Student: An isoleucine on a target strand sits ringed by binder side chains, mostly aromatic. The target is a lipocalin-like domain-containing protein from Pseudomonadota.

Target sequence: MCSHRYGIFTATGRAFFLLTGEGRKVPQTDEERSAALRSMFAYTGNYRIEGDKFITTVDTAWNEAWVGTDQLRTYKIDGDQLYVVTMSQSNPNFGNRAMHSILAFERQKK

Starting minibinder: MKRHFLYAIRKKDGSVEYRGAIVDENGNILLSQRFTEKQAEVFIEIFKEYPEYELVVVELDENGNVLARRIYRYPR

Co-folded model of the target and the binder:
């Protein structure tokens, strides 16, 4: 499995996510650094569960536009797999257009 | 209605590679994830459970030509 995504949920109610796109290289130009920033997500916050949704209130993020927002995800757990459907969300750094994703995470084992 | 996309890429040998993607407003892929066939099947069933979502499965050939589209949504 290509493991370009990582999520941690702590017993104290904190969530951390780090996702990077496939095929990224060490950027060498300002344009490449800009592209690298657009091809990743990294954020933390307090989370809560409401039925089939988890909500993260973001307090630290790779993109400051996300700080102070609630990021709502529909989820389903099936064995060691976590399936996530993101809500579309307007974001100034992405032209205020909705972004859509479906993601799968596998539970980490020793 | 929130619409999500799953790409099914048909290879010359008859196998299918499944991918989910995050796209920007212009359709550029920002991130993608390869799915197993089982993962793709689970997503298809998930989108039948939620009236607010649709999943479009786009079947492509190796050159990116669209071969078919199927929409999965909450049954009426």

Tutor: That is target Ile102. The binder's strands and helix cover it and the neighbouring sheet, including target Tyr83 and Val85. All structures and binding changes here are computed predictions rather than observations.

Student: Is the L31E+F43Y+F47L mutant a poorer binder than the start?

Tutor: Yes, predicted far poorer, with no reliable pose. Originally, binder Leu31 touches target Phe41, while the helix's Phe43 and Phe47 cover target Ile102. Adding polarity and trimming a ring may spoil that greasy fit.

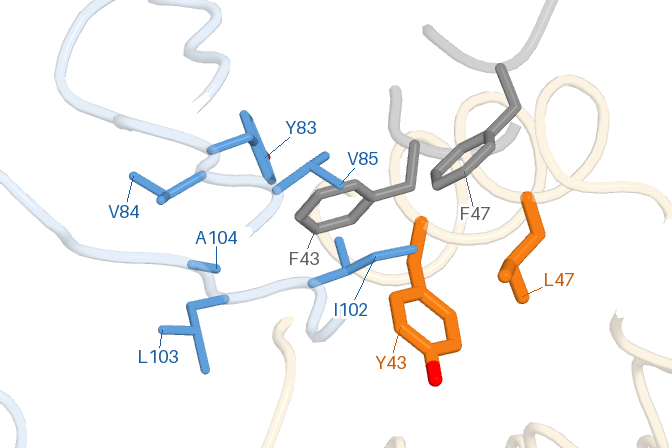
F43Y and F47L near target Tyr83, Val85 and Ile102, with old side chains gray, new ones orange and target residues blue. In every panel, a dashed line is a polar contact in that particular model; the description keeps to bonds found in a majority of the models.

Student: Would K2H+F47M+L55E be a step backward?

Tutor: Yes, predicted binding worsens sharply, and no convincing complex forms. Binder Lys2 and Leu55 only graze the target, whereas Phe47 rests on target Val85 and Ile102. Flexible methionine may replace that ring poorly.

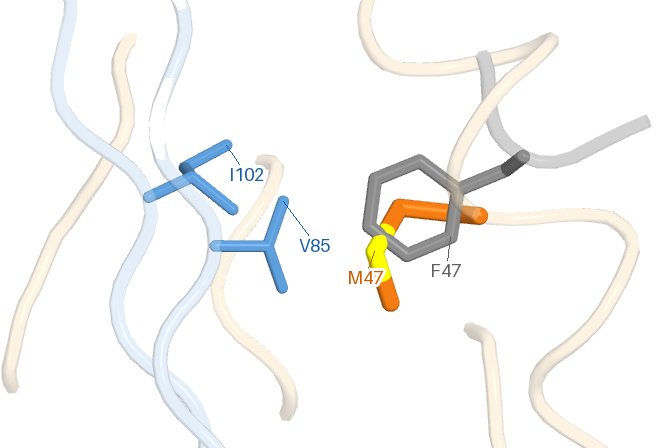
F47M beside target Val85 and Ile102.

Student: What's the effect of R19H+E25R+F47I?

Tutor: Negative, strongly, in the prediction, with placement uncertain. The binder gives up Arg19's salt bridge to target Glu22 and its Phe47 ring, and puts a positive charge where Glu25 meets target Arg97.

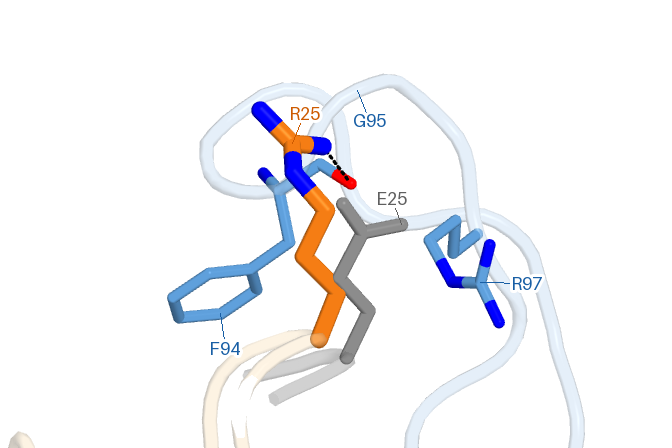
E25R near target Phe94 and Arg97.

Student: Does R3H+H4E+L6E make a poorer binder?

Tutor: Yes, far poorer as modelled, without a dependable pose. On the binder's first strand, His4 hydrogen-bonds to target Thr86's backbone and, like Leu6, touches target Ile102. Carboxylates are probably costly to bury there.

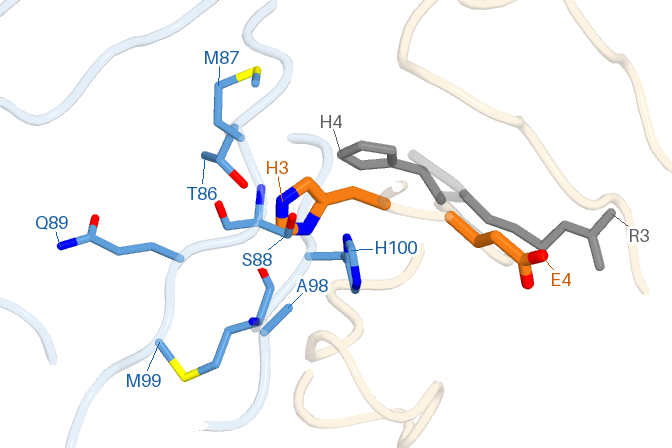
H4E and R3H laid onto the earlier pose, near target Thr86 and His100.

Student: Would Q33K+F47L set the binder back?

Tutor: Yes, a long way in the prediction, leaving its position unresolved. Binder Gln33 lies against target Arg5 and hydrogen-bonds to target Ala104's backbone. Lysine might repel that arginine, though binder Phe47 changes too.

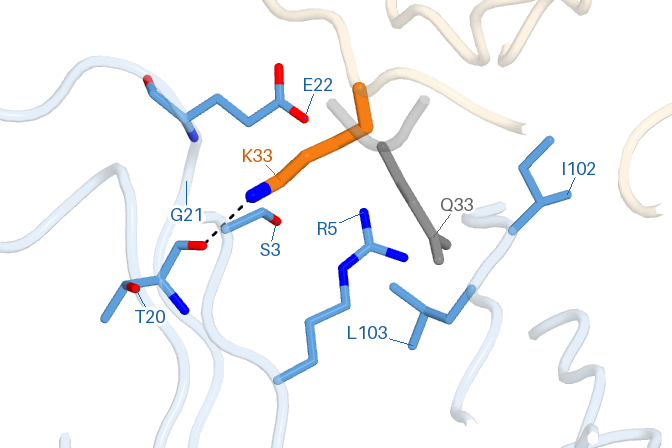
Q33K near target Arg5 and Glu22.

Student: What's the effect of H4A+F5Y+Y50E?

Tutor: Strongly negative by prediction, with no settled pose. Alanine removes binder His4's packing and hydrogen bond, and glutamate replaces Tyr50, a partner of target Asp52. Binder Phe5 only brushes the target. The blame can't be divided.

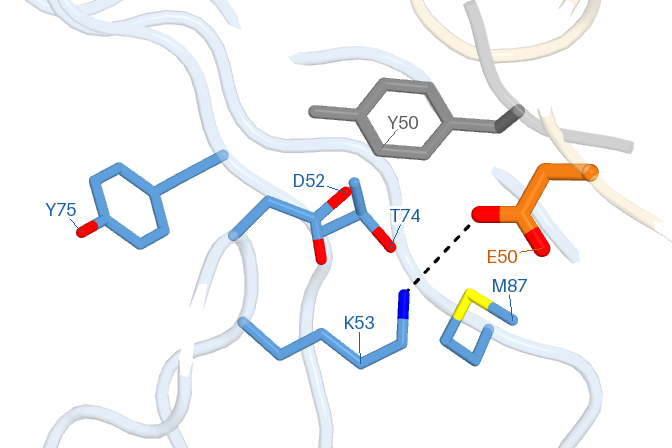
Y50E near target Asp52, Lys53 and Thr74.

Student: Is K2I+F5L+F43Y a poorer binder?

Tutor: Yes, computed to be far poorer, with no trustworthy placement. Binder Lys2 and Phe5 are marginal contacts, but Phe43 nestles among target Tyr83, Ile102, Leu103 and Ala104, where an added hydroxyl may lack a partner.

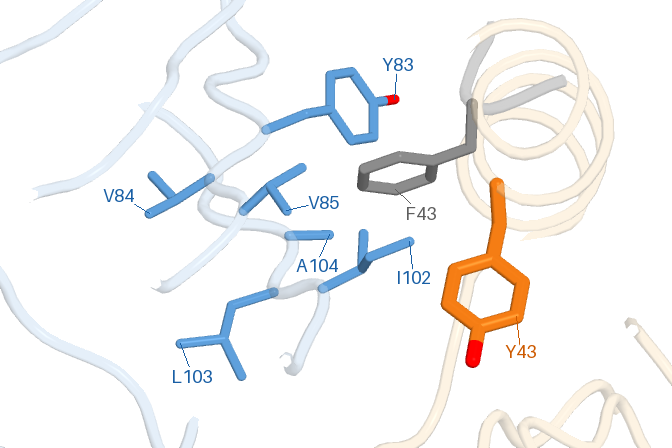
F43Y among target Tyr83, Ile102 and Ala104.

Student: Would K2N+I46Y+E49F be a step backward?

Tutor: Yes, predicted binding worsens. Binder Asn2 reaches target His100, but on the helix Tyr46 lacks isoleucine's contact with target Tyr83, and Phe49 forfeits the salt bridge to target Lys76. Binder Phe47 also leaves target Ile102.

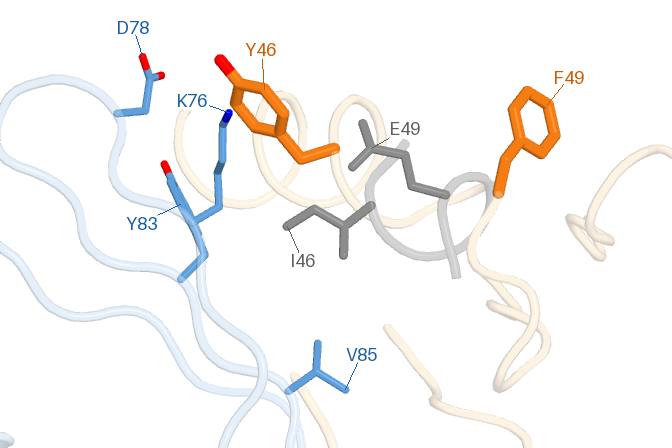
I46Y and E49F near target Lys76 and Tyr83.

Student: What does Q33Y+I46Q+Y50K do to binding?

Tutor: Negative, heavily, as modelled, with no clear pose. It replaces the binder's hydrogen-bonding Gln33 and Tyr50, and makes position 46 polar where isoleucine leans on target Lys76 and Tyr83. Any of these could matter.

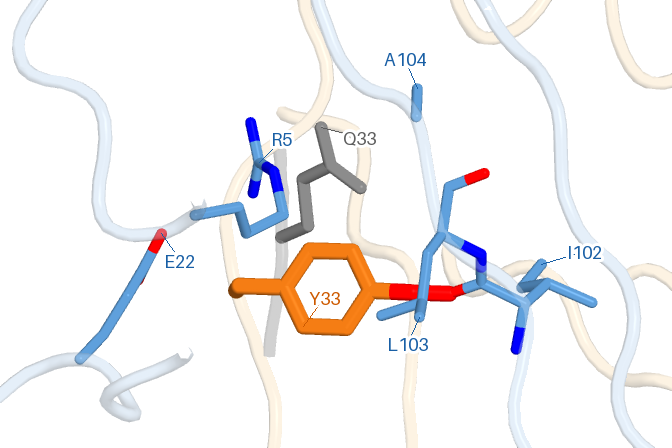
Q33Y near target Arg5 and Ala104.

Student: Is I22A+L31M+Y50E a poorer binder than the start?

Tutor: No, a better one by prediction, and it becomes the incumbent. Binder Ala22 keeps target Ser101 but releases Phe41 and Met99. On the adjacent strand, Met31 retains leucine's contacts and adds target Leu19, Thr20 and Met40, perhaps using the freed room. Binder Glu50 forms a salt bridge with target Lys53, despite the like charge of target Asp52 nearby. So Y50E, part of an earlier loss, is acceptable in this company.

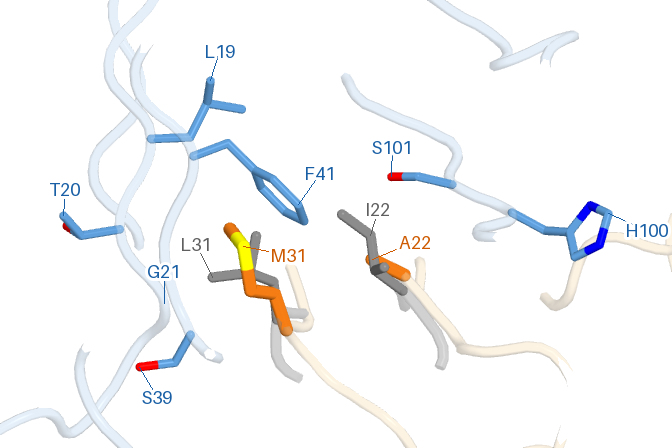
L31M and I22A near target Leu19, Phe41 and Ser101.

Student: Would R19A+F35A+F43A be a step backward from there?

Tutor: Yes, a large predicted one, with no credible complex. Alanines strip away the salt bridge to target Glu22 and the rings over target Ile102, probably leaving that hydrophobic patch poorly covered.

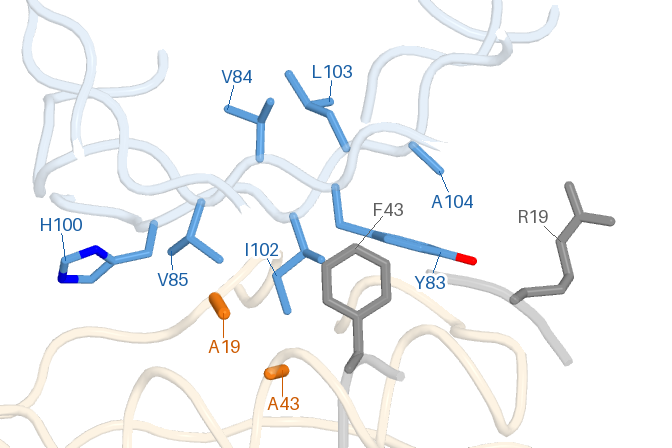
F43A and R19A, with target Tyr83, Val85 and Ile102.

Student: What's the effect of K12P+R70K?

Tutor: Very negative in the prediction, and the pose becomes uncertain. Neither binder Lys12, in a loop, nor Arg70, on the last strand, steadily touches the target, so contacts don't explain it.

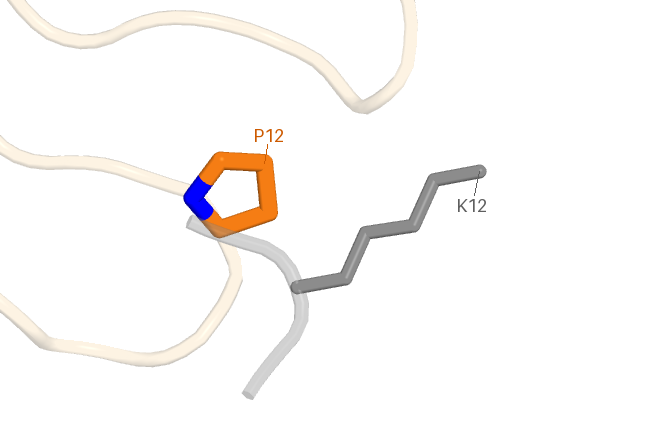
K12P laid onto the earlier pose, with no target residue close enough to draw.

Student: Is F5Y+V56E+R69K a poorer binder than the incumbent?

Tutor: No, it's predicted to be better, and takes over. Among these binder strand residues, Tyr5 still just skims target Ile102, and the others make no lasting contact. Elsewhere, binder Arg3 gains a backbone hydrogen bond to target His100 and binder Leu30 regains target Phe94, while Met31 loses packing. Any benefit seems indirect.

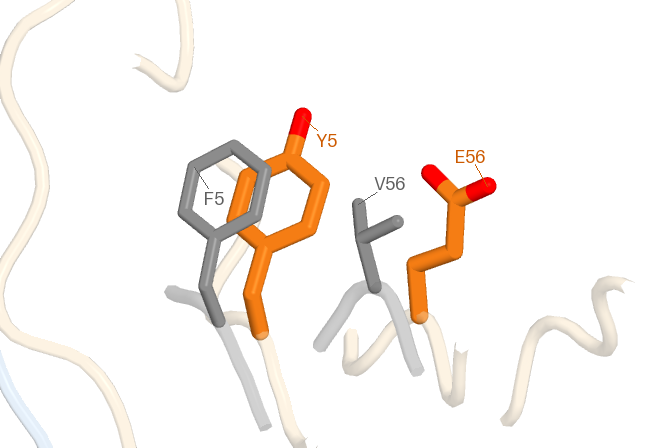
F5Y and V56E, with no target residue close enough to draw.

Student: Would A21V+M31Y+F43V lose ground?

Tutor: Yes, modelled binding worsens greatly. Binder Val21 stays peripheral and Tyr31 gains packing against target Phe41, Phe94 and Met99, but binder Val43 no longer reaches target Val85 or Leu103. The lost central coverage may outweigh the gain.

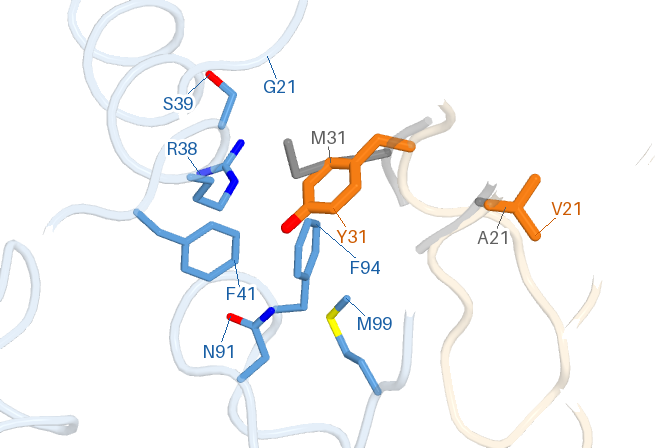
M31Y and A21V near target Phe41, Phe94 and Met99.

Student: What's the effect of V23W+Q33W?

Tutor: Negative, and predicted to be large. Binder Trp23 keeps the backbone pairing with target His100. Binder Trp33 spreads further, but bonds to target Ile102's backbone instead of Ala104's. The binder also loses Arg3's hydrogen bond and Asp24's salt bridge to target Arg97, so bulk may displace useful polar contacts.

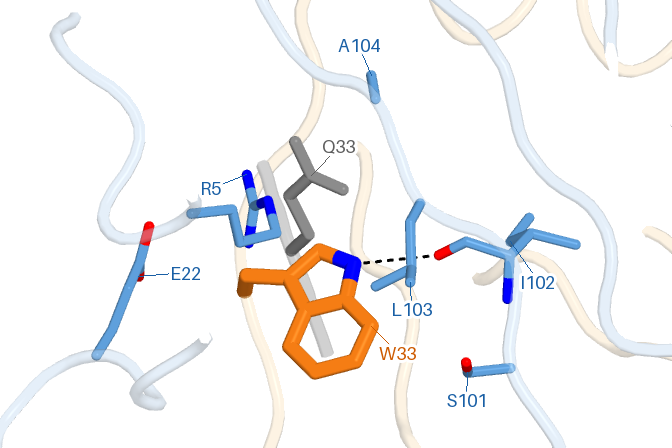
Q33W near target Arg5, Glu22 and Ile102.

Student: Is the R3K+F43L+F47Y mutant a poorer binder?

Tutor: Yes, it's expected to be poorer. Binder Lys3 loses the bond to target His100, and binder Leu43 misses target Val85 and Leu103, suggesting that greasiness needs reach too. Binder Tyr47 keeps phenylalanine's partners, while His4 loses its bond to target Thr86.

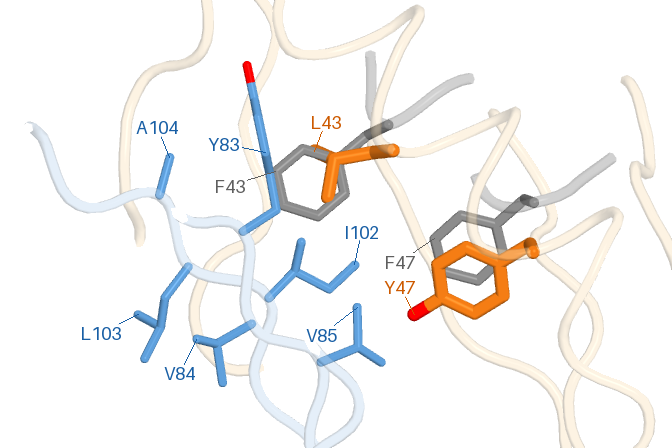
F43L and F47Y near target Tyr83, Val85 and Ile102.

Student: Would A22G+V42I+F47Y be a step backward?

Tutor: Yes, computed binding falls steeply. Binder Ile42 and Tyr47 preserve the old contacts, but Gly22 gives up packing against target Met99 and Ser101. Binder Arg3 and His4 lose their existing hydrogen bonds, though His4 finds target Ser88. Glycine may loosen the sheet.

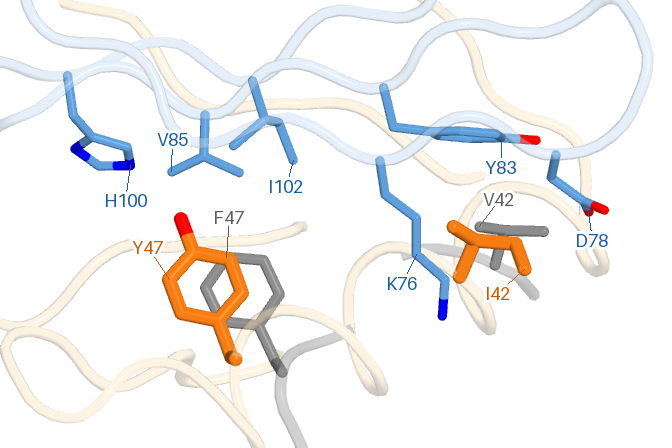
F47Y and V42I near target Tyr83, Val85 and Ile102.

Student: What's the effect of V23I+M31E?

Tutor: Negative, by prediction. Binder Ile23 loses valine's backbone pairing with target His100, and binder Glu31 hardly meets target Phe41, an unlikely partner for a charge. Either could be responsible.

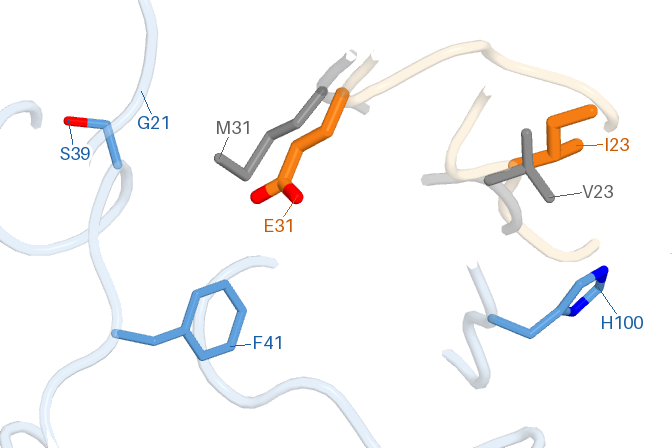
V23I and M31E near target Phe41 and His100.

Student: Is K12P+L30Y a poorer binder than the incumbent?

Tutor: No, a better binder as modelled, and both edits stay. On the binder's third strand, Tyr30 keeps target Phe94 and Met99, adds target Met1 and hydrogen-bonds to target Arg97. A ring with a polar tip plausibly suits this mixed surface. Binder Glu25 also gains a bond to target Ala98's backbone. Binder Pro12 has no steady contact, and is tolerated here despite the loss alongside R70K. Neither edit is tested alone.

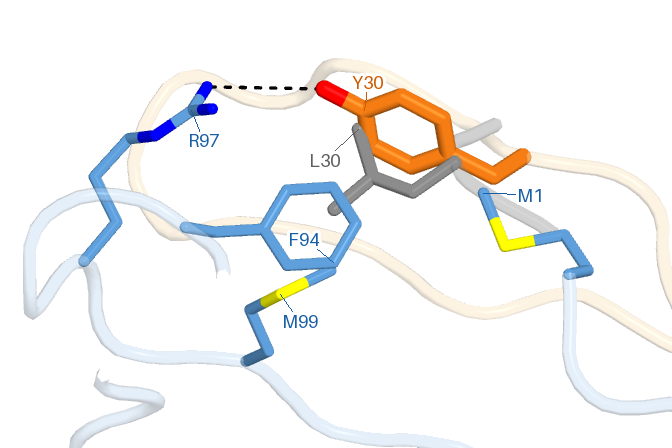
L30Y, with the old binder laid onto the new pose, near target Met1, Phe94, Arg97 and Met99.

Student: Which design is best overall?

Tutor: This one, carrying F5Y+K12P+I22A+L30Y+L31M+Y50E+V56E+R69K. It is predicted to bind far better than the start, with a confidently modelled interface.

Final sequence: MKRHYLYAIRKPDGSVEYRGAAVDENGNIYMSQRFTEKQAEVFIEIFKEEPEYELEVVELDENGNVLAKRIYRYPR

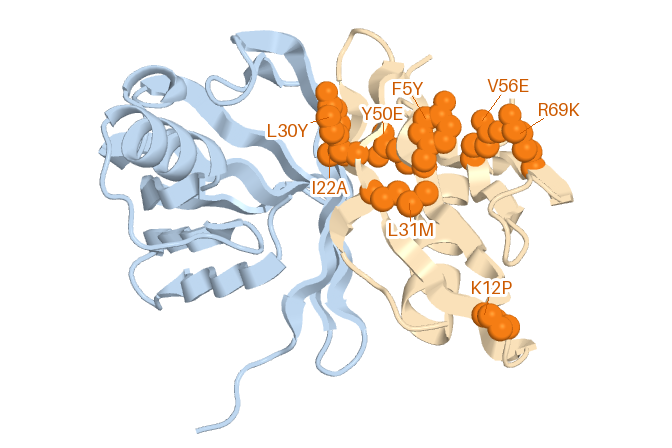
The whole final complex, target pale blue and binder pale orange, with side chains that differ from the start as orange spheres.

Student: So what does this target want from a binder?

Tutor: The predictions favor a hydrophobic centre, with binder Phe35, Phe43 and Phe47 around target Ile102, and binder Val42 and Ile46 against target Tyr83. Hydrogen bonds frame it: binder His4 and Gln33 to the backbones of target Thr86 and Ala104, and binder Val23 and Glu25 pairing backbone to backbone with target His100 and Ala98.

At the rim, the favored binders have a small alanine at 22, tyrosine at 30 beside target Arg97, flexible methionine at 31 and glutamate at 50 near target Lys53. The predictions discourage shrinking or adding polarity to binder Phe43 and Phe47, replacing His4 or Gln33, enlarging Val23, and setting carboxylates against hydrophobic patches. Since every mutant combines edits, each preference remains an inference.